# Nanobody variants against a Sharpea acyltransferase

The target is a predicted GNAT-family N-acyltransferase from Sharpea.

Target sequence: MIKEIEYNQEVHDLVLEVFEACIAKDYSMAGQAYFKTVLEEYDYLNSHHVFYGLFEKDKLVGVIGYQDDVITFFYVRKDFQKKGYGRQLIAYVLKKMKGEYVYVDASPYALAIYEHLGFKKMEEMKTVDGIKTISMVYGGER

Starting nanobody, numbered sequentially along the chain: QVQLQESGGGLVQPGGSLRLSCAASGTTLGYLLIGWYRQAPGKERELVASIFMGRAIYYAESVEGRFTISRDNVKNTLYLQMNSLKPEDTAMYYCRDYKTNSWGQGTQVTVSS

Co-folded model of the target and the binder:
């Protein structure tokens, strides 16, 4: 079940757990510190993002967030990956987001999921502030 | 040493325009989160506009449609284009870069007839 949520300690812990297990290897030490500093800004995150959580038997197993036309957060607990939950979360917010185009700066970890759902790379992989990403876009209709 | 320097404020009549600049030195402008804040007399500092992950732009409801945030990575500068200014926009304007967790000293914007 997917429902709108706030970025709270439970969400924060899920994000960090997935980051450490799956994403951190693509960040420098400085990039990891920068990212973790931004994750502490709960007021900013809640005021300017829409977050959805995916729940399995009342357990939070995945989180997605967007701001305007950009997906900014996408994390699924490692034990729940490759069960279609990530695709469910992305598909859910694509129906909610109203822009003609939807953008994401995807980690290498999530690249294949976005490509499978019809996102296309806008540019080559880059590293900014020690953070490795690939900018991608999804156009209008599915 | 990392510094943020705001400029471009001033006195302007209602309906006027100003362009604020925030020049960074000692490091590049942060990718994950940077933005403009303002503080009017007797009020708390509030977020006006931000860029998250280099692309996600936010505007406070009170300024949407009138203000435009942008960045120039070559000049290492964050901008706030402020159009259709109202007396309610009178405040000290600050930039903030979360990479360094830094604030500038601010630039005063005064809108009065």
């Amino acid at each position: 079940m997917i429902k709108e949520i706030e970025y709270n300690q439970e969400v924060h812990d899920l994000v960090l757990e997935v980051f450490e297990a799956c994403i951190a290897k693509d960040y420098s030490m400085a990039g990891q510190a920068y990212f973790k500093t931004v994750l502490e800004e709960y007021d900013y995150l809640n005021s300017h993002h829409v977050f959805y959580g995916l729940f399995e038997k009342d357990k939070l197993v995945g989180v997605i967030g967007y701001q305007d036309d950009v997906i900014t957060f996408f994390y699924v607990r490692k034990d729940f990956q490759k069960k279609g939950y990530g695709r469910q979360l992305i598909a859910y917010v694509l129906k909610k987001m109203k822009g003609e185009y939807v953008y994401v700066d995807a980690s290498p970890y999530a690249l294949a999921i976005y490509e499978h759902l019809g996102f296309k790379k806008m540019e080559e992989m880059k590293t900014v502030d020690g953070i490795k990403t690939i900018s991608m876009v999804y156009g209008g209709e599915r | 040493q990392v510094q943020l320097q705001e400029s471009g404020g001033g006195l302007v009549q209602p309906g006027g325009s100003l362009r604020l600049s925030c020049a960074a030195s000692g490091t590049t402008l942060g990718y994950l989160l940077i933005g403009w804040y303002r503080q009017a007399p007797g009020k708390e500092r509030e977020l006006v506009a931000s860029i998250f992950m280099g692309r996600a732009i936010y505007y406070a409801e009170s300024v949407e449609g009138r203000f435009t945030i942008s960045r120039d990575n070559v000049k290492n500068t964050l901008y706030l284009q402020m159009n259709s200014l109202k007396p309610e926009d009178t405040a000290m304007y600050y930039c903030r870069d979360y990479k360094t967790n830094s604030w500038g000293q601010g630039t005063q914007v005064t809108v009065s007839s």

All structures and binding outcomes here are computational estimates, and none has been measured.

## 1. Arg55Trp + Tyr58Ser

In the binder's CDR2, Arg55 rests on target Val70 and Tyr103, and Tyr58 on target His48. Is this variant expected to bind less well than the starting design?

Yes, its predicted binding is weaker, so the starting design remains the current lead. Trp55 trades target Val70 for Asp105 and Met122, and Ser58 hydrogen-bonds to target His48. However, binder Phe52 leaves target Val38, Tyr44 and Leu45. That loss, or removing a positive charge near target Asp105, may outweigh the gains.

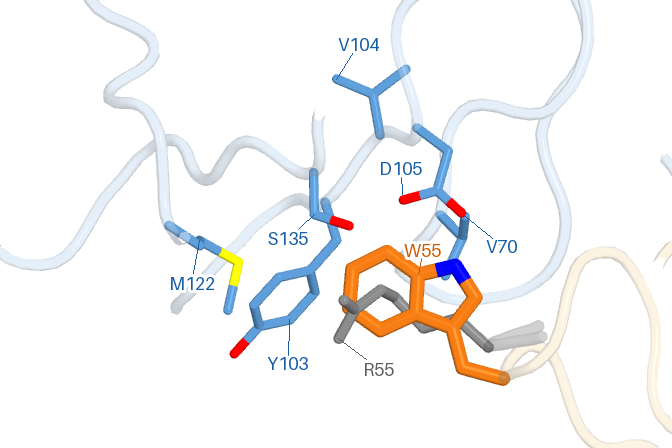
Arg55Trp near target Val70, Tyr103, Asp105 and Met122, with the old side chain gray, the new one orange and target residues blue. Dashes in these pictures mark polar contacts in a single prediction; some don't hold up in repeat predictions, and the text doesn't count them.

## 2. Tyr31Phe + Tyr98Asn

Binder Tyr31 in CDR1 hydrogen-bonds to target Asp105, lies against Val128 and Ile131, and bonds through its backbone to Tyr34 and Asp129. Binder Tyr98 in CDR3 touches target Glu41. Is this variant predicted to bind more tightly than the current lead?

No, predicted binding is far weaker, and no reliable complex emerges. Phenylalanine lacks the hydroxyl to bond with target Asp105, and asparagine offers less surface than a ring, so either could be responsible.

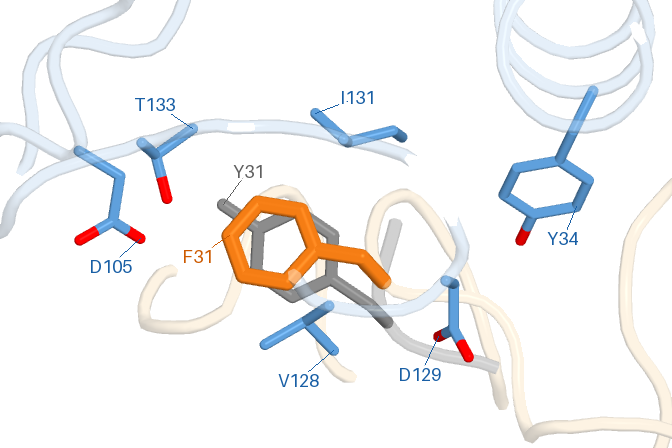
Tyr31Phe among target Tyr34, Asp105, Val128, Asp129 and Ile131.

## 3. Leu32Ser + Tyr58Gln

Binder Leu32 in CDR1 nestles among target Tyr34, Phe35, Val38 and Ile131, with a backbone hydrogen bond to Tyr34. Binder Tyr58 meets target His48. Is this variant predicted to be better, worse or the same?

It is predicted to be much worse, with no dependable placement on the target. A small, polar serine probably covers that hydrophobic patch poorly, though Gln58 may share the blame.

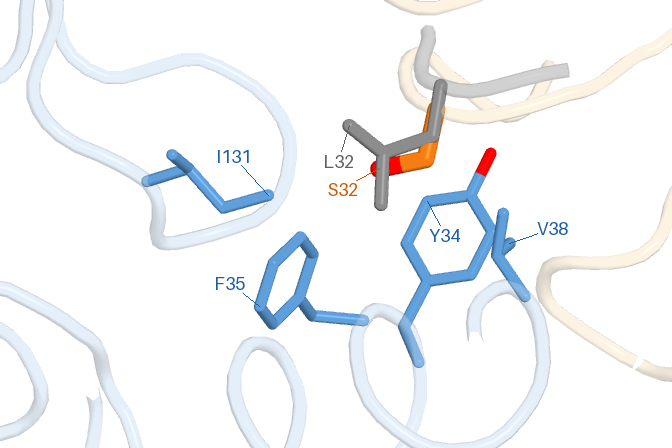
Leu32Ser beside target Tyr34, Phe35, Val38 and Ile131.

## 4. Leu32Phe + Arg55His

Binder Leu32 covers the target's hydrophobic patch around Phe35, while Arg55 lies across the target's strands at Val70 and Tyr103. With these replacements, does the modelled hold change?

Yes, the modelled hold weakens sharply, and the binder's position becomes uncertain. A rigid ring may fit the patch less well than leucine, and histidine lacks arginine's reach and dependable charge.

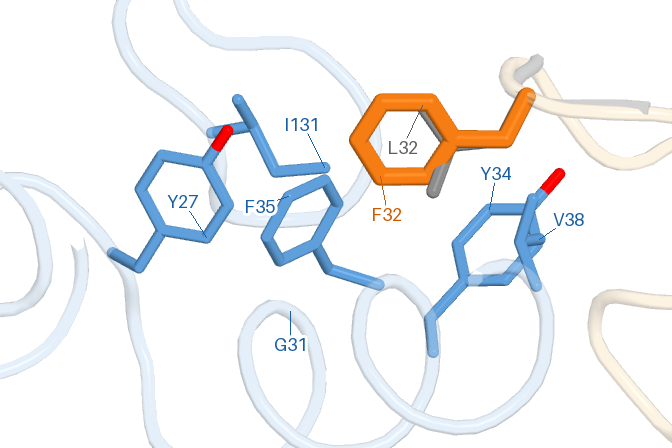
Leu32Phe amid target Tyr27, Tyr34, Phe35, Val38 and Ile131.

## 5. Leu33Ile + Ser50Asp

Binder Leu33 in CDR1 touches target Val38 and Tyr44 and makes a backbone hydrogen bond to Tyr34. Binder Ser50 in CDR2 hydrogen-bonds to target Tyr44. Would skipping this variant mean missing a better predicted binder?

Yes, it is predicted to bind better and becomes the current lead, carrying both replacements forward. Ile33 retains target Val38 and Tyr44 without the backbone bond, and Asp50 now presses against Tyr44 as well as bonding to it. Binder Tyr31 gains packing with target Asp129, while binder Leu47 and Phe52 shed some helix contacts. A carboxylate may be a better partner than serine for the target's tyrosine hydroxyl, but neither replacement is tested alone.

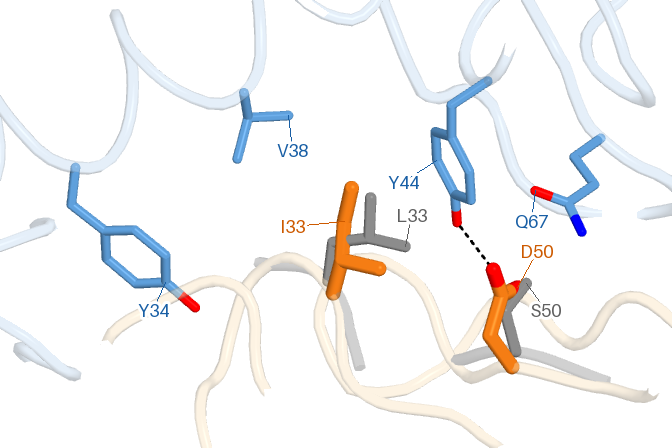
Leu33Ile + Ser50Asp facing target Tyr34, Val38, Tyr44 and Gln67.

## 6. Tyr31Ile + Ile33Phe

Binder Tyr31 reaches target Asp105, Val128, Asp129 and Ile131, and Ile33 sits against target Val38 and Tyr44. Going by predicted binding, keep or toss?

Toss, as predicted binding falls steeply. Ile31 preserves the backbone bonds but loses target Asp105 and Ile131, while Phe33 keeps isoleucine's partners and regains the backbone bond to target Tyr34. Losing tyrosine's reach and hydroxyl is a plausible cause, though Phe33 may also contribute.

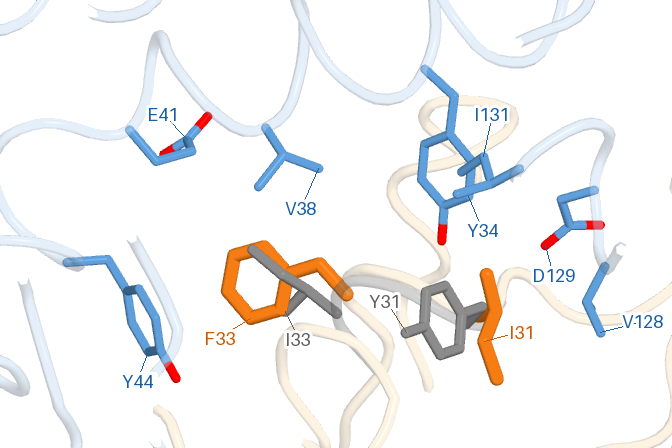
Tyr31Ile + Ile33Phe near target Tyr34, Val38, Tyr44, Val128, Asp129 and Ile131.

## 7. Leu29Trp + Ile57Leu

Binder Leu29 in CDR1 only grazes target Asp129, and Ile57 in CDR2 just brushes target Gln67. Is this variant expected to bind less well than the current lead?

Yes, it is expected to bind far less well, with no trustworthy bound arrangement. Such marginal contacts do not explain the loss, but these residues may help shape the binder's loops.

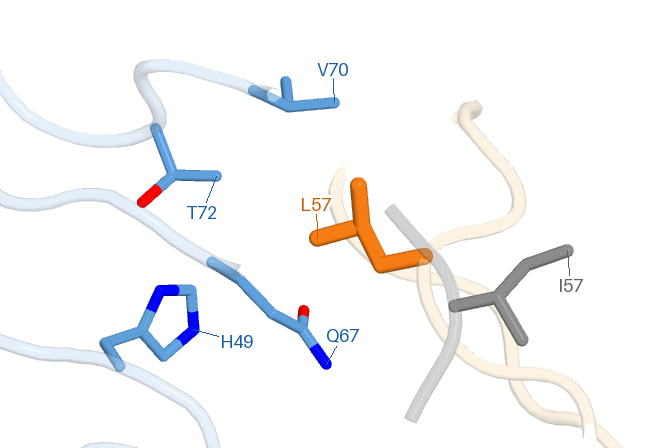
Ile57Leu near target His49, Gln67, Val70 and Thr72.

## 8. Leu29Phe + Leu32Trp

Binder Leu29 skims target Asp129, while Leu32 lies among target Tyr34, Phe35, Val38 and Ile131. Does this variant bind more tightly in the prediction?

No, predicted binding is weaker. Both new residues keep the same partners, so the contacts offer no explanation. The patch can evidently accommodate a large ring, but this pair brings no benefit.

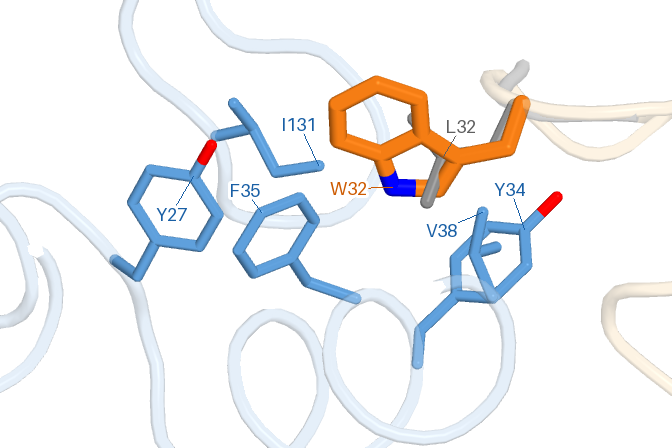
Leu32Trp against target Tyr27, Tyr34, Phe35, Val38 and Ile131.

## 9. Ile33Gly + Ala56Pro

Binder Ile33 contacts target Val38 and Tyr44, and Ala56 in CDR2 sits against target Gln67 and Val70. Is the computed binding of this variant better, worse or unchanged?

Computed binding is far worse, and no convincing complex forms. Glycine removes a hydrophobic side chain and loosens the backbone, while proline restricts it, so either loop could lose its fit.

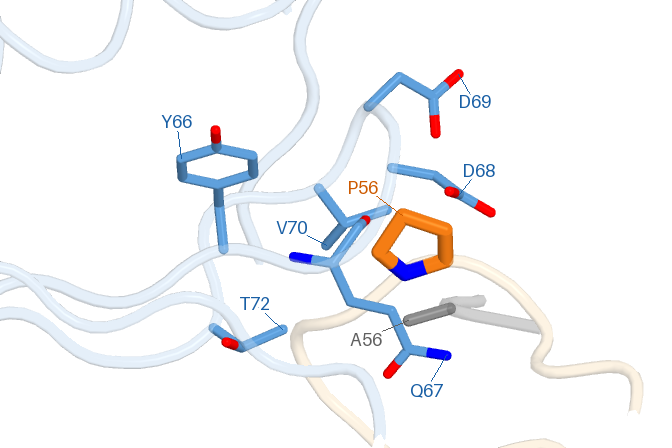
Ala56Pro, laid onto the earlier design's pose, near target Gln67, Asp68, Val70 and Thr72.

## 10. Gly30Val + Tyr31Pro

Binder Gly30 in CDR1 lightly touches target Tyr34 and Asp129, while Tyr31 hydrogen-bonds to both and to Asp105. Is this variant predicted to hold the target any differently?

Yes, its predicted hold is much weaker. Val30 gains packing and a backbone bond with target Asp129, but Pro31 merely brushes target Tyr34. Binder Leu32, Arg55 and Lys99 also lose contacts, although Phe52 and Met53 gain some. Proline has neither tyrosine's side chain nor a backbone NH to donate, which probably unseats this part of CDR1.

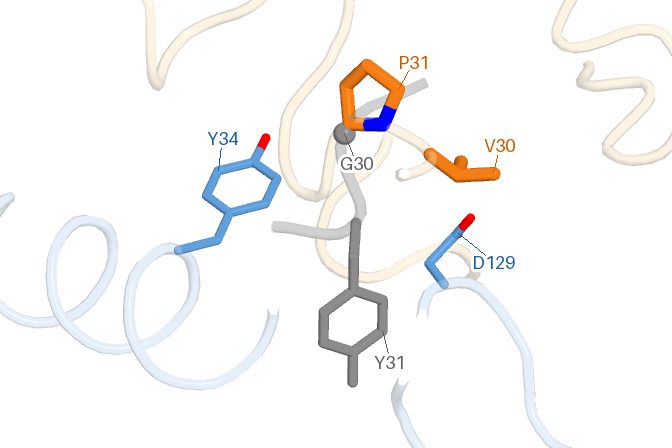
Gly30Val + Tyr31Pro beside target Tyr34 and Asp129, with the old binder laid onto the new pose.

## 11. Ile57His + Tyr58Leu

Binder Ile57 sits at the fringe near target Gln67, and Tyr58 leans on target His48. Would leaving this variant out forfeit a predicted improvement?

No, predicted binding declines. His57 adds a backbone bond to target Asp68, Leu58 still touches target His48, and binder Phe52 regains target Leu45. These contacts leave the decline unexplained, though target His48 may prefer an aromatic neighbor.

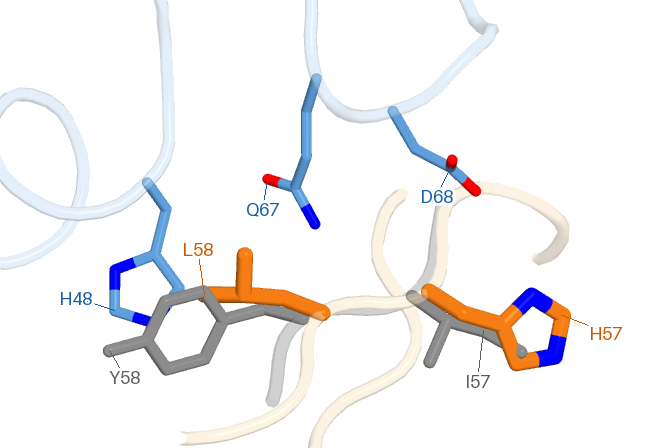
Ile57His + Tyr58Leu near target His48, Gln67 and Asp68.

## 12. Ala56Leu + Tyr59Met

Binder Ala56 meets target Gln67 and Val70, while Tyr59, also in CDR2, makes no lasting target contact. On computed binding, keep or toss?

Toss, since computed binding worsens. Leu56 keeps alanine's partners and Met59 stays clear of the target, but binder Arg55 loses target Val70 and Tyr103. The bulkier leucine may push its neighbor aside.

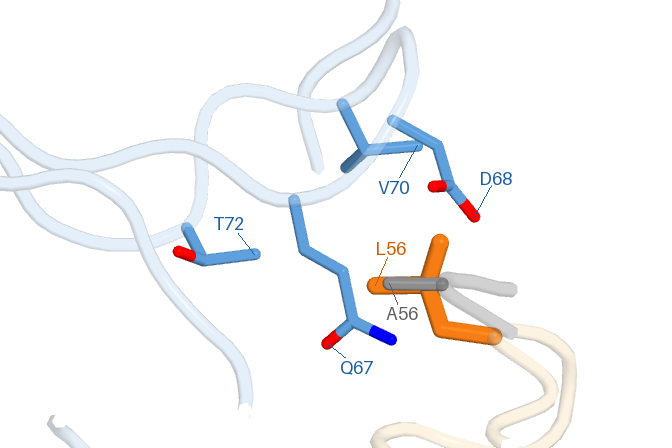
Ala56Leu beside target Gln67, Asp68, Val70 and Thr72.

## 13. Phe52Tyr + Tyr98Trp

Binder Phe52 in CDR2 lies among target Tyr44, His49, Thr72 and Phe73, and Tyr98 rests on target Glu41. Is this variant expected to bind less well than the current lead?

No, it is expected to bind better, and it becomes the current lead with both replacements. Tyr52 hydrogen-bonds to the backbone of target His48 and now lies against His48, His49 and Gln67. Trp98 spans target Glu41 and Tyr44. Binder Met53 gains target Phe73, while Ala56 loses target Gln67. The added hydroxyl probably suits this polar edge, while the larger ring takes over packing on target Tyr44. The credit cannot be divided between them.

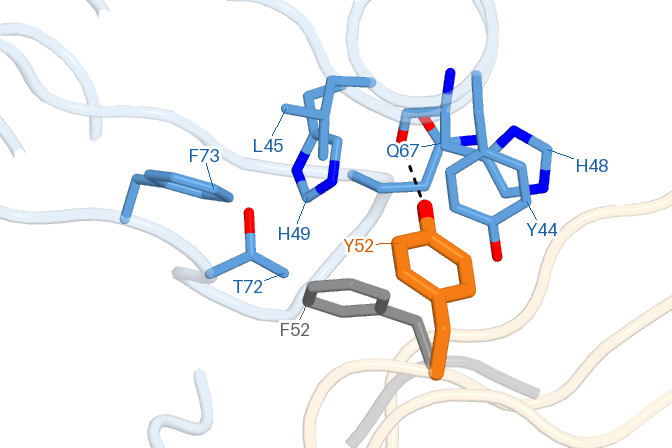
Phe52Tyr among target Tyr44, His48, His49, Gln67, Thr72 and Phe73.

## 14. Arg55Met + Lys99Thr

In the current lead, binder Arg55 touches target Val70 and Tyr103 and forms a salt bridge with Asp105. Binder Lys99 in CDR3 touches target Tyr34 and forms a salt bridge with Asp129. Is tighter binding predicted for this variant?

No, predicted binding is far weaker, and the binder finds no reliable position. Neither neutral residue can form a salt bridge, which likely matters opposite these aspartates.

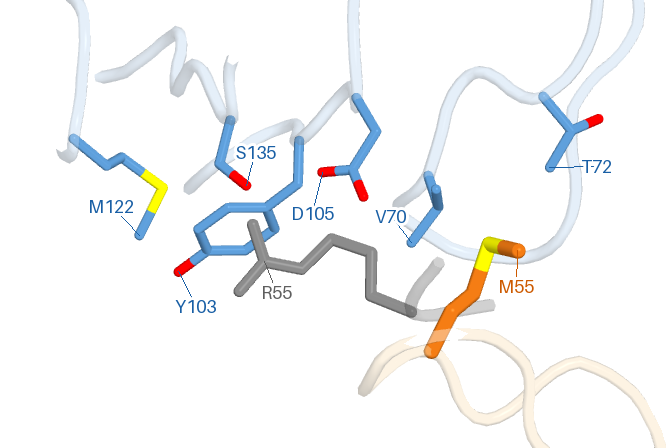
Arg55Met, laid onto the earlier design's pose, near target Val70, Tyr103, Asp105 and Met122.

## 15. Leu32Phe + Asp50Ala

Binder Leu32 occupies the target's Phe35 patch, and Asp50 now hydrogen-bonds to both target Tyr44 and His48. Does this variant come out better, worse or the same in the prediction?

Predicted binding is much worse, without a credible complex. Alanine cannot make aspartate's side-chain bonds. Phe32 is also suspect after variant 4, though size alone is an unlikely reason, since Trp32 keeps its contacts in variant 8.

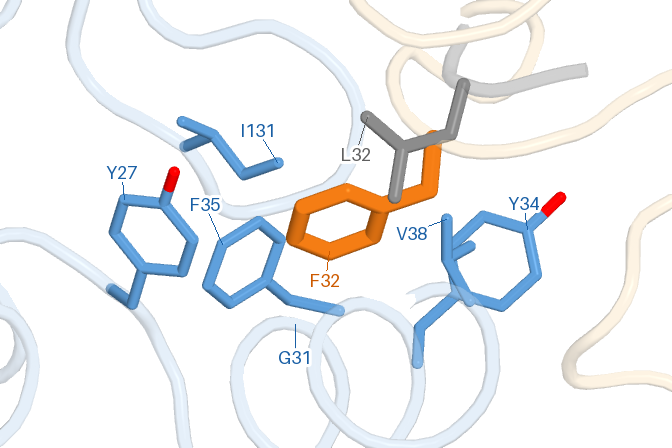
Leu32Phe beside target Tyr27, Tyr34, Phe35, Val38 and Ile131.

## 16. Met53Tyr + Arg55Trp

Binder Met53 in CDR2 rests on target Thr72 and Phe73, while Arg55 touches target Val70 and Tyr103 and pairs with Asp105. Do these replacements alter the modelled hold?

Yes, the modelled hold weakens. Tyr53 adds target Val38 and His49, and Trp55 adds target Met122 and Ser135, but the salt bridge to Asp105 becomes a hydrogen bond. Together with variant 1, this suggests that extra aromatic surface does not make up for arginine's charge.

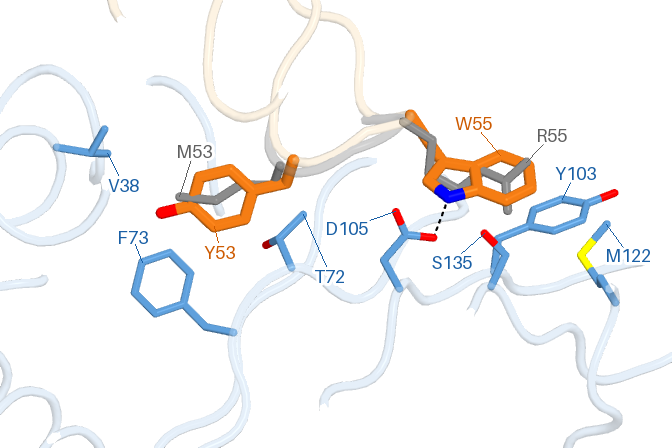
Met53Tyr + Arg55Trp near target Val38, Thr72, Phe73, Tyr103, Asp105 and Met122.

## 17. Ile33Phe + Asp50Ser

Binder Ile33 lies against target Val38 and Tyr44, and Asp50 bonds to target Tyr44 and His48. Would passing over this variant mean missing a better predicted binder?

No, predicted binding drops sharply. Phe33 keeps isoleucine's partners and adds a backbone bond to target Tyr34, but Ser50 hardly reaches target Tyr44, and binder Tyr52 loses target His48. Gains elsewhere, including a salt bridge from binder Arg96 to target Glu41, do not compensate. The lost polar network is a likely cause, although Phe33 also appears in the steep decline of variant 6.

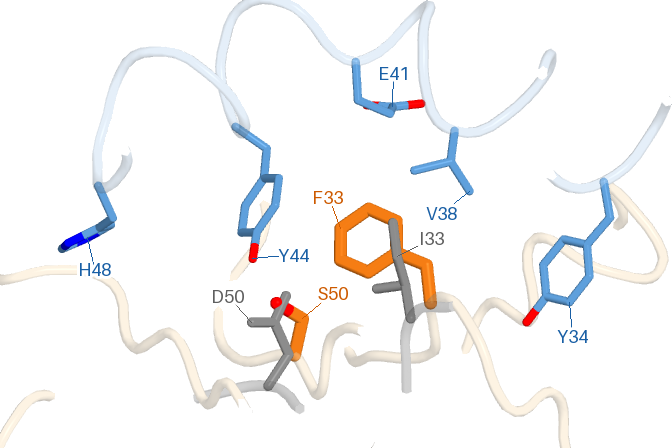
Ile33Phe + Asp50Ser facing target Tyr34, Val38, Glu41, Tyr44 and His48.

## What does this target want from a binder?

The best design is variant 13, which carries Leu33Ile + Ser50Asp + Phe52Tyr + Tyr98Trp. It has a confidently modelled interface and is predicted to bind far better than the starting nanobody.

Final sequence: QVQLQESGGGLVQPGGSLRLSCAASGTTLGYLIIGWYRQAPGKERELVADIYMGRAIYYAESVEGRFTISRDNVKNTLYLQMNSLKPEDTAMYYCRDWKTNSWGQGTQVTVSS

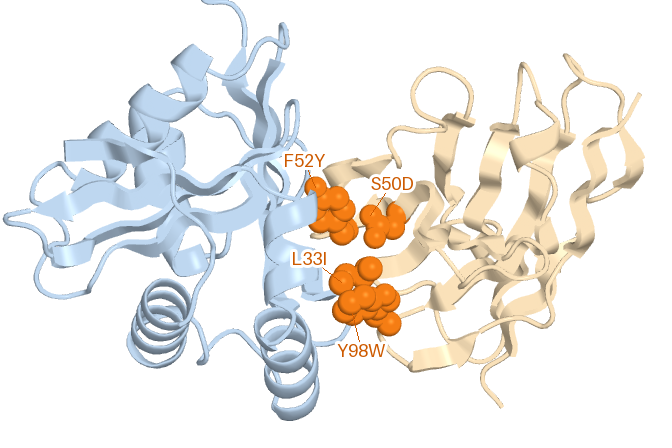
The whole final complex, with the target pale blue, the binder pale orange and side chains that differ from the start as orange spheres.

Because replacements come in pairs, preferences at single positions are inferences. In the binder's CDR1, the predictions favor Tyr31, which bonds to target Asp105, followed by the aliphatic Leu32 and Ile33 against the helical surface around target Tyr34, Phe35 and Val38.

Around target Tyr44 and His48, they favor hydrogen-bonding side chains at binder Asp50 and Tyr52, flanked by the rings of Tyr58 and Trp98. On the target's strands, they favor a flexible binder Met53 and a small Ala56. Target Asp105 and Asp129 appear to want the long, positive side chains of binder Arg55 and Lys99.

The predictions argue against removing those charges or polar groups, putting rings at binder positions 32 and 33, introducing proline at 31 or 56, or assuming that the fringe positions 29 and 57 are free to change. Extra contacts alone do not ensure better predicted binding.